# A minibinder against a Rhodovibrio DUF4262 protein

The target is a DUF4262 domain-containing protein from Rhodovibrio.

Target sequence: MDLEKIRSAILSNVEQHGWHIAGVNEDSRNGFPQYAYTVGFGDTLNHPEVIVIGLSHESAGMLLNAVGERIRQHGPLQTEARYTDLLSNGLGLSFVEAPEAKARDLMRFANWYYEAVGDRTDTRYDALQLVWPDADGLLPWEPGFDTRFNDLQPLLRDVQQPPTSSLH

Starting binder sequence: MARYRYRIEVYDVTDPENPRLVHRVEGTMRPSEAARLYWDLLLHYNLSLRGKRKYRARLEEVEEE

The predicted pose of the binder on its target:
Amino acid sequence: MDLEKIRSAILSNVEQHGWHIAGVNEDSRNGFPQYAYTVGFGDTLNHPEVIVIGLSHESAGMLLNAVGERIRQHGPLQTEARYTDLLSNGLGLSFVEAPEAKARDLMRFANWYYEAVGDRTDTRYDALQLVWPDADGLLPWEPGFDTRFNDLQPLLRDVQQPPTSSLH
Amino acid sequence: MARYRYRIEVYDVTDPENPRLVHRVEGTMRPSEAARLYWDLLLHYNLSLRGKRKYRARLEEVEEE
């Protein structure tokens, strides 16, 4: 699908459904996993965009649509909360801030949307990463997290404290 | 690139006293591929079929043969 068809689909989906979901294939050059993200949450929900990394595009799309519906019905997500109401089995999902530089590098259709749609002087947007747990419900920063899940879901933000020292 | 044999099973646990196996897949793959497949199946059952049913999934490495 060429770029103009994609851009038209984004505009249509935001108008008709409140947001668009963009999928990005894995980058075999550096091993970065496939991912998907929302476009339009800022305009229609007054909420950061959401990116999820490591899942198939079909699964990511279903999950991001459920997130959008939850925000519409229950308001904004908090980054220090675990959400057990997105899956019917109660498994908890969490959200962390995606640094602006990382979001700019990854979320090119959101960049385009905020730069090209509307007559706005501030084209920045906020983003959150949806973080999914391992089979035992542990998040990547928790002790005992299953290493089989490590490579699928690089965290965009360091959730641990910065190093306490540097060597020169 | 190590590959191992994995089994993924999805159970309907809406009645927790009577879990019911509804899907099983088994194959040889990389650990990260198994983790992705596990989550794809779990999401399919709990988002696509999210009426009043609840599903759990298991991911096990199994012996060859």

Every structure here is computed, and every verdict on binding comes from a prediction about the interface, not a measurement.

## The binder helix and its neighbors

The mutant L43I is predicted to strengthen binding, and it becomes the parent sequence. In the binder's helix, leucine lies against target S59, L63 and L87, whereas isoleucine meets L55 and S59. Both are hydrophobic and equal in size, so the gain probably reflects shape: isoleucine branches closer to the backbone.

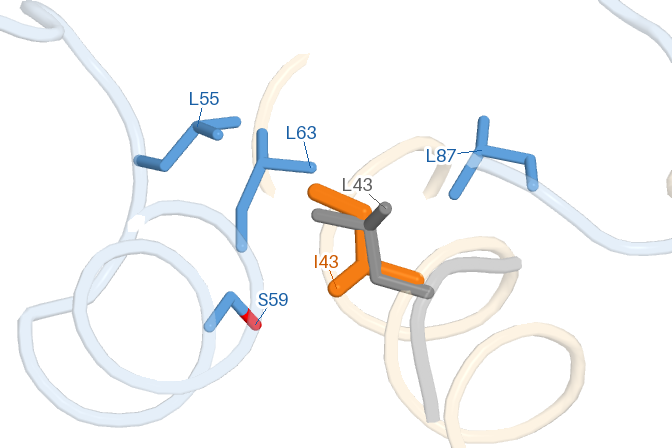
L43I among target L55, S59, L63 and L87, with the old side chain gray, the new one orange and target residues blue. These views use one predicted model apiece and draw its polar contacts as dashes; the text follows the consensus of the predictions, so the two can differ.

P31Q+Y55D is disfavored by the calculation and is set aside. Helix position 31 still touches target R148, and strand position 55 keeps its backbone hydrogen bond to target N89. The losses lie elsewhere, including a backbone hydrogen bond between binder N46 and target S88. Neither mutation can be blamed individually.

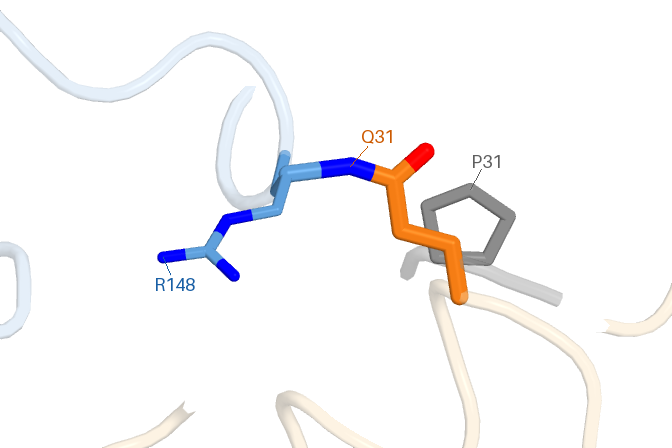
P31Q beside target R148.

R36D+D40Y ranks far worse than the parent sequence. In the helix, D40 hydrogen-bonds to target S56 and S59, while tyrosine rests against E58 and M62 instead. The new D36 gives up arginine's contact with target L152 and takes over the bonds to both serines. Supplying those bonds from another position is apparently not enough.

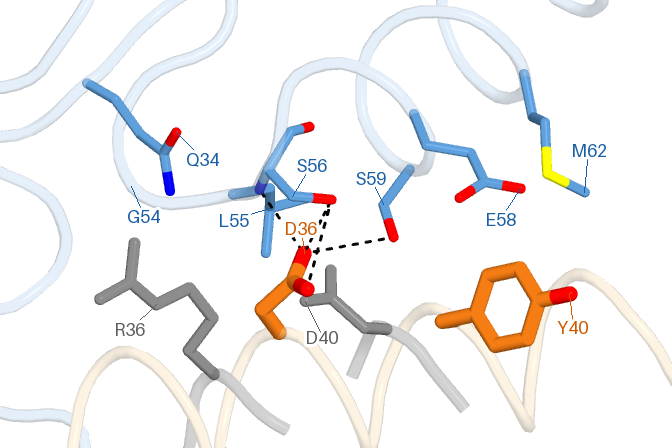
R36D+D40Y with target G54, L55, S56, E58, S59 and M62.

R53T, in a binder loop, is expected to be a weaker binder and is dropped. The backbone of R53 hydrogen-bonds to target S88, which threonine only grazes. Since the lost bond belongs to the main chain, the substitution may act by changing how the loop sits.

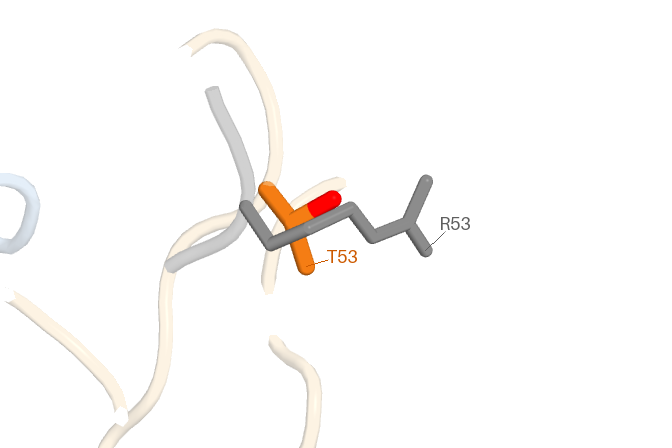
R53T, with no target residue near enough to be shown.

I43M is computed to be unfavorable, so isoleucine stays. Methionine exchanges target L55 for L63 and L87, recreating the contacts of the original leucine. Binder N46 also loses its contact with target L87 and a backbone bond to S88. Isoleucine's lead over both alternatives suggests that early branching suits this site.

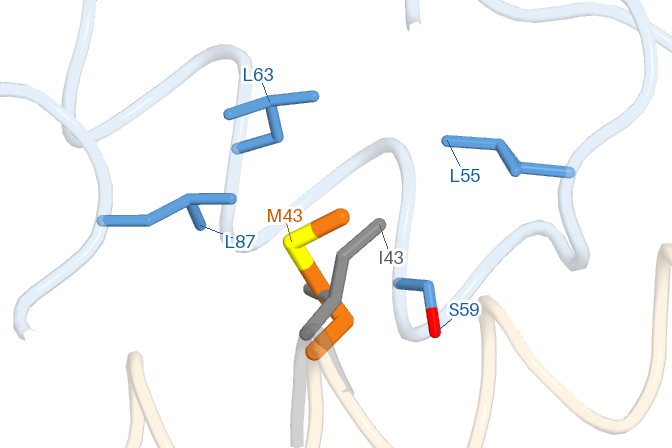
I43M with target L55, S59, L63 and L87.

## Toward the target's S88 loop and R148 helix

The calculation disfavors L42I+K54L, and neither mutation is kept. Helix position 42 remains at the fringe of target N89 and L91. In the loop, K54 lies against target N89, while leucine shifts to S88. Binder N46 slips off target L87, but these small changes do not single out a cause.

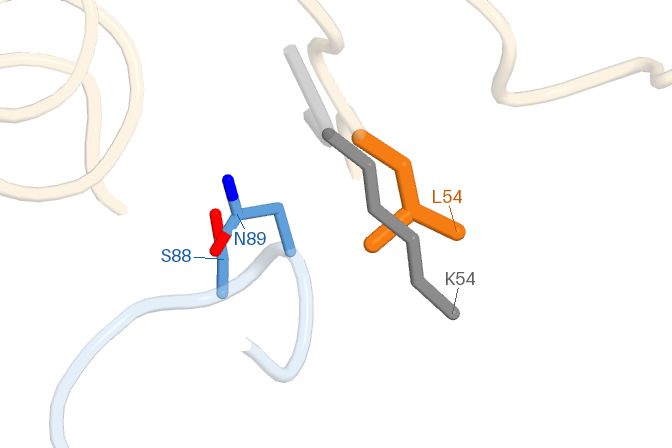
K54L near target S88 and N89.

A35D+S48D, both in the helix, is predicted to weaken binding. D35 replaces alanine's contact with target F149 by a salt bridge to R148, and D48 just brushes target S88, where serine had no lasting partner. Binder Y38 loses F149 too, and Y55 loses its bond to target N89. Burying a charge beside an aromatic ring may cost more than the salt bridge returns.

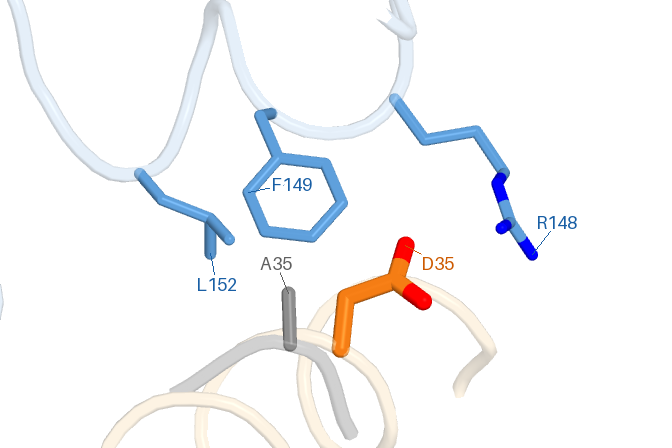
A35D with target R148, F149 and L152.

R36I+Y55H also ranks worse and is not retained. Isoleucine preserves arginine's contact with target L152, but histidine lacks the backbone hydrogen bond that Y55 makes to target N89. Binder Y38 and W39 lose touch with target F149 and L93, respectively. The missing bond is a plausible cause, though it is not tested alone.

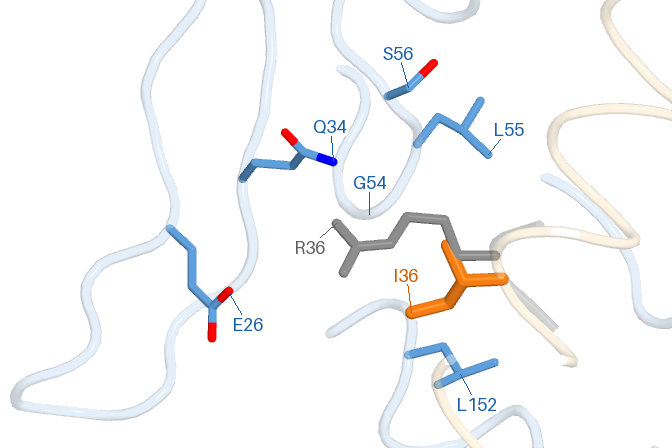
R36I with target Q34, G54, L55, S56 and L152.

With L47P, the prediction is weaker binding, so leucine stays. L47 covers a hydrophobic patch of target M62, L63, A66 and L87, whereas proline hardly reaches M62 and A66. Proline also lacks the backbone NH that a helix needs, and a local distortion could explain why neighboring binder N46 loses a backbone bond to target S88.

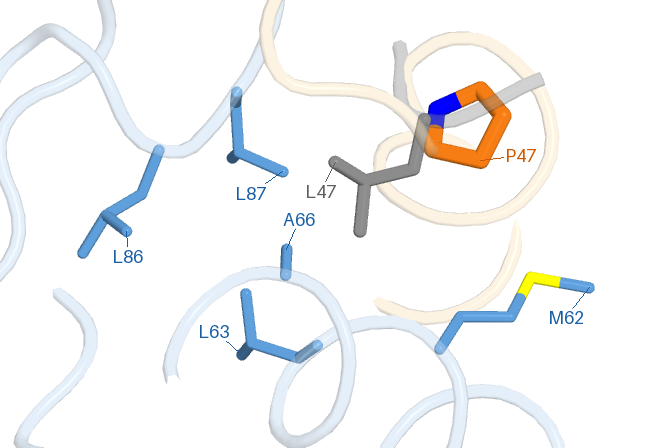
L47P facing target M62, L63, A66, L86 and L87.

N46R is strongly disfavored by the calculation. From the binder helix, N46 hydrogen-bonds to target S88 through both its side chain and its backbone. Arginine still lies against target L87 and N89, but those bonds vanish, as does the one from binder R53 to S88. Being polar is evidently insufficient; the geometry of the bonds seems to matter.

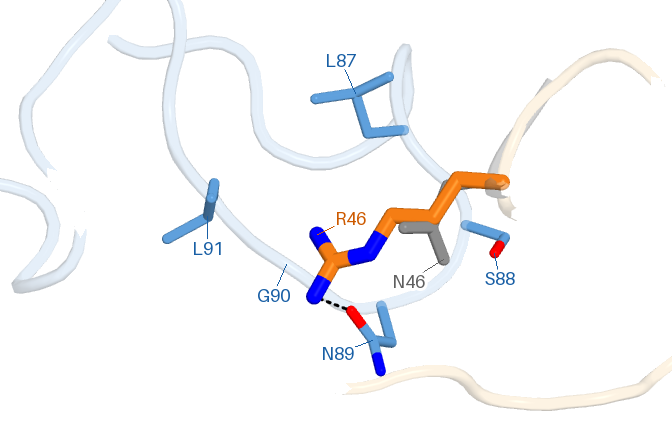
N46R against the target loop from L87 to L91.

## The helix face near target F149 and L152

A35Y is computed to be unfavorable relative to the parent sequence. Like alanine, tyrosine contacts target F149, and its large ring gains no further steady partner. Neighboring binder R36 loses target L152. The ring may be too bulky to settle into this space.

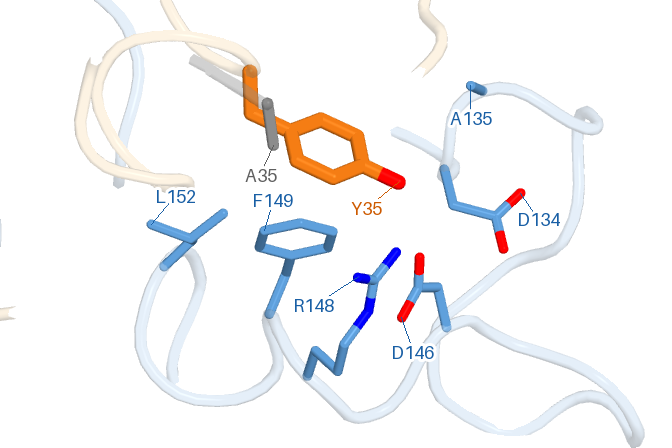
A35Y with target A135, R148, F149 and L152.

Y38D+G51N is expected to be a weaker binder and is discarded. The ring of Y38, on the helix, rests against target A135 and F149, while aspartate scarcely touches A135. In the loop, N51 adds only a glancing contact with target S88, where glycine had none. Lost aromatic packing is the likelier cause, although the mutations are not separated.

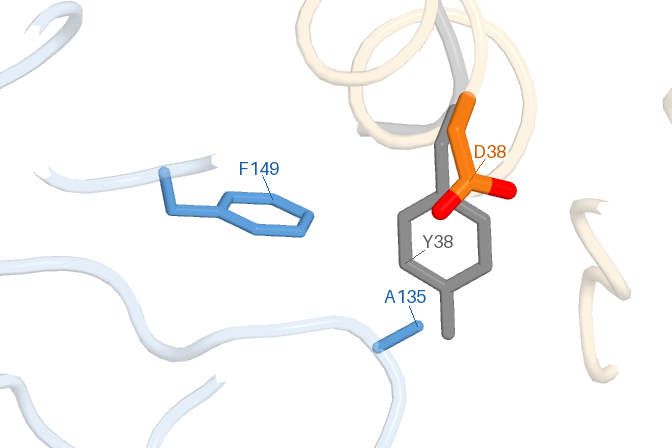
Y38D near target A135 and F149.

S32T+L59S ranks worse, leaving the parent sequence unchanged. Threonine keeps serine's contact with target L152 from the helix. On the strand, L59 leans on target R148, but the short S59 of this mutant makes no lasting contact. Binder Y38 also loses target F149, so thinner coverage of this patch may explain the result.

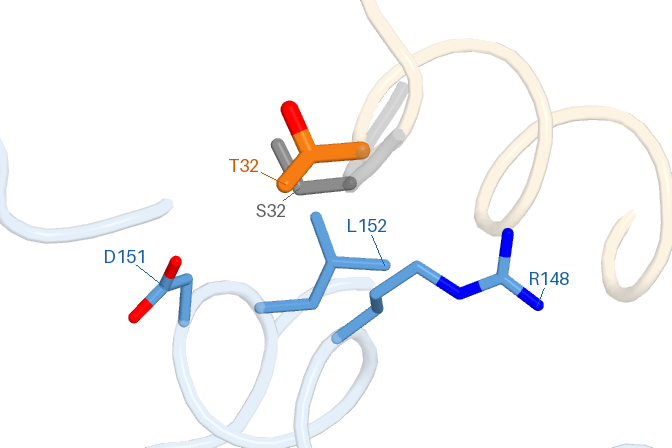
S32T beside target R148, D151 and L152.

A35I is favored by the calculation and joins the parent sequence. Where alanine touches only target F149, isoleucine reaches W132, R148, F149 and L152. Binder R36 moves from target L152 to S56, and binder P31 and W39 lose target R148 and L93, respectively. Taken with the aspartate and tyrosine mutants, this suggests a hydrophobic pocket suited to a medium-sized aliphatic side chain.

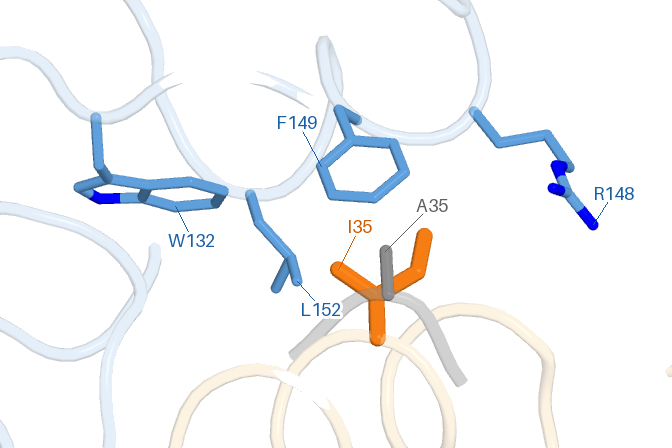
A35I among target W132, R148, F149 and L152.

## The middle of the helix and the following loop

L42V+H44Y is predicted to strengthen binding, and both helix mutations are carried forward. V42, like leucine, only skims the target near L91, and Y44 gives up histidine's faint contact with target M62. Farther away, binder L59 gains target F149 and E61 forms a salt bridge with target R148, while N46 and L47 lose target L87. The mutated residues' own contacts do not explain the gain.

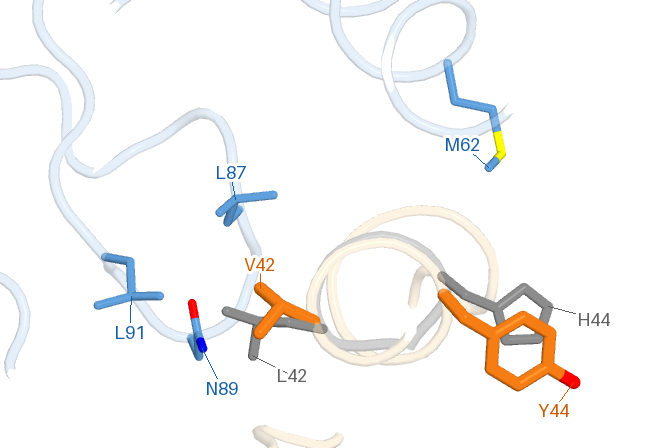
L42V+H44Y with target M62, L87, N89 and L91.

K54P+A57V ranks better, making this mutant the parent sequence. In the loop, lysine only brushes target S88 at this stage, whereas proline rests against N89. Strand position 57 has no steady target contact before or after. Binder N46 recovers target L87 and a hydrogen bond to the N89 backbone, and R53 bonds to target S88. Proline may stiffen the loop helpfully, but valine could contribute through the fold.

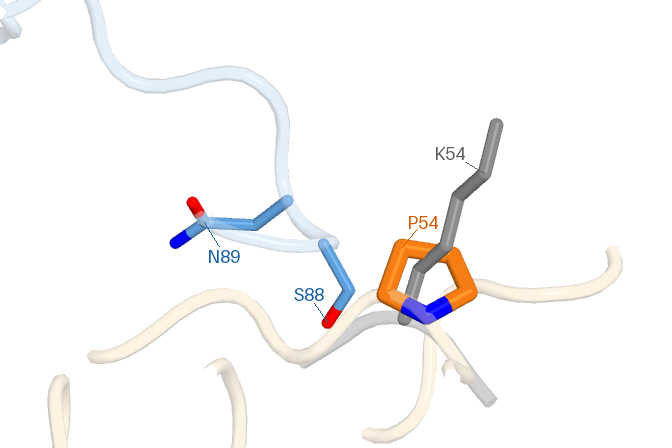
K54P beside target S88 and N89.

D40L is computed to be unfavorable, so aspartate remains. Leucine cannot make the side-chain hydrogen bonds to target S56 and S59, and it lies against E58 instead. Binder R36 also loses target S56. Together with the earlier tyrosine mutant, this points to a need for a small hydrogen-bond acceptor here.

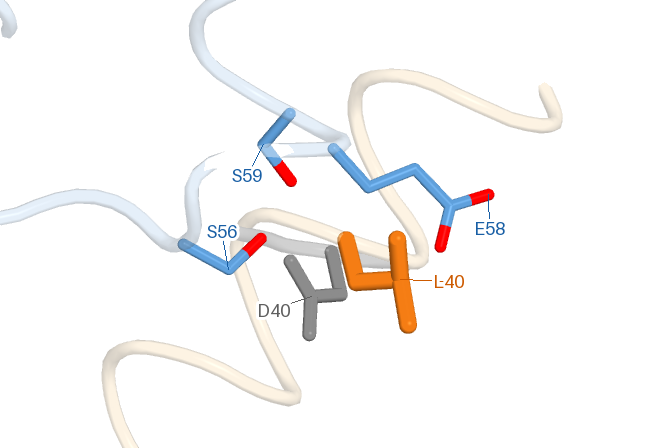
D40L with target S56, E58 and S59.

R36I+N46M ranks about level with the parent sequence and is not adopted. I36 trades arginine's contact with target S56 and its bond to the G54 backbone for packing against L152. M46 loses most of asparagine's hydrogen bonding but keeps the backbone-to-backbone bond with target S88 and lies against S88 and L91. These contacts, along with a new bond from binder Y6 to target R148, may offset the losses.

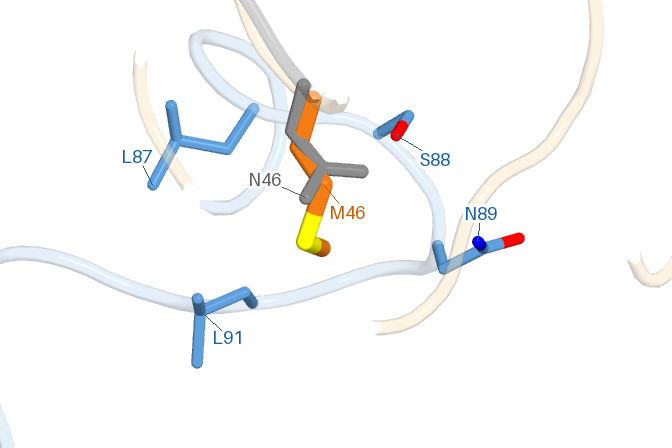
N46M with target L87, S88, N89 and L91.

N46F+P54Y is expected to be a much weaker binder and is rejected. Phenylalanine touches target L87 and N89 but keeps none of asparagine's hydrogen bonds, and Y54 abandons proline's contact with N89. Binder R53 loses its bond to target S88 as well. The pattern resembles N46R, which implicates position 46, though removing the proline may add to the cost.

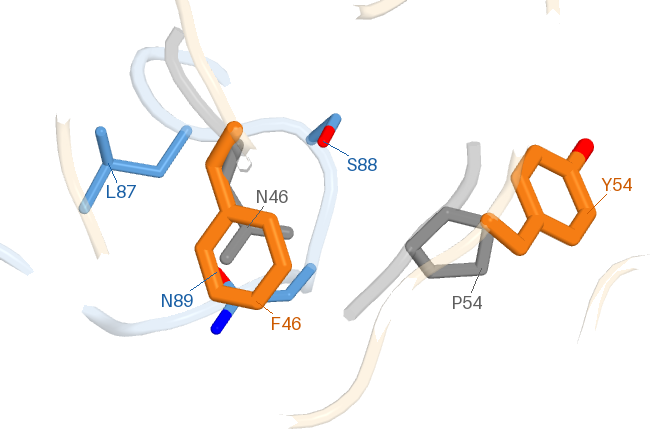
N46F+P54Y near target L87, S88 and N89.

## The whole interface

The best design carries A35I+L42V+L43I+H44Y+K54P+A57V. It ranks far better than the starting binder, and its interface is predicted with confidence.

Final binder sequence: MARYRYRIEVYDVTDPENPRLVHRVEGTMRPSEAIRLYWDLVIYYNLSLRGKRPYRVRLEEVEEE

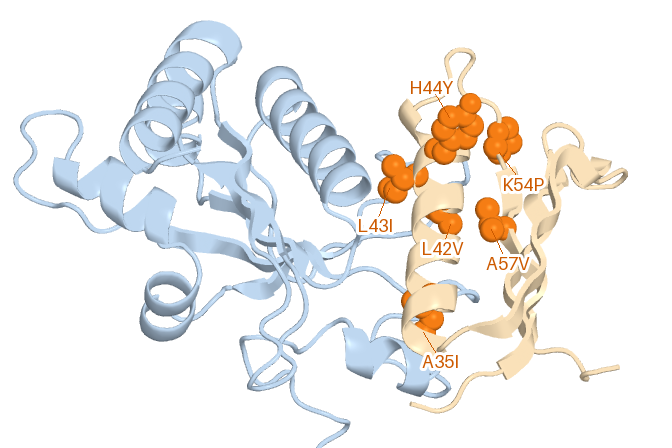
The final complex, with the target pale blue, the binder pale orange and the side chains changed from the start as orange spheres.

The predictions favor a binder helix with well-fitted hydrophobic side chains. Isoleucine suits both position 35, against target W132, F149 and L152, and position 43, against target S59, M62 and L63. Leucine at 47 covers target M62, L63 and A66, and tyrosine at 38 meets target A135. Binder W39, never mutated here, lies among target L55, L87, L91 and W132 and hydrogen-bonds to the P133 backbone.

Polar contacts flank this core. The calculation favors aspartate at 40 for target S56 and S59, and asparagine at 46 for target S88 and N89, although methionine at 46 is tolerated alongside R36I. Binder R53 and Y55 hold the same target loop through their backbones, with P54 between them, while L59 and E61 reach target F149 and R148.

The predictions argue against aspartate or tyrosine at 35, leucine or tyrosine at 40, methionine at 43 and proline at 47. The steepest predicted losses come from rearranging the charged pair at 36 and 40, and from mutants at 46 that eliminate its hydrogen bonding to target S88.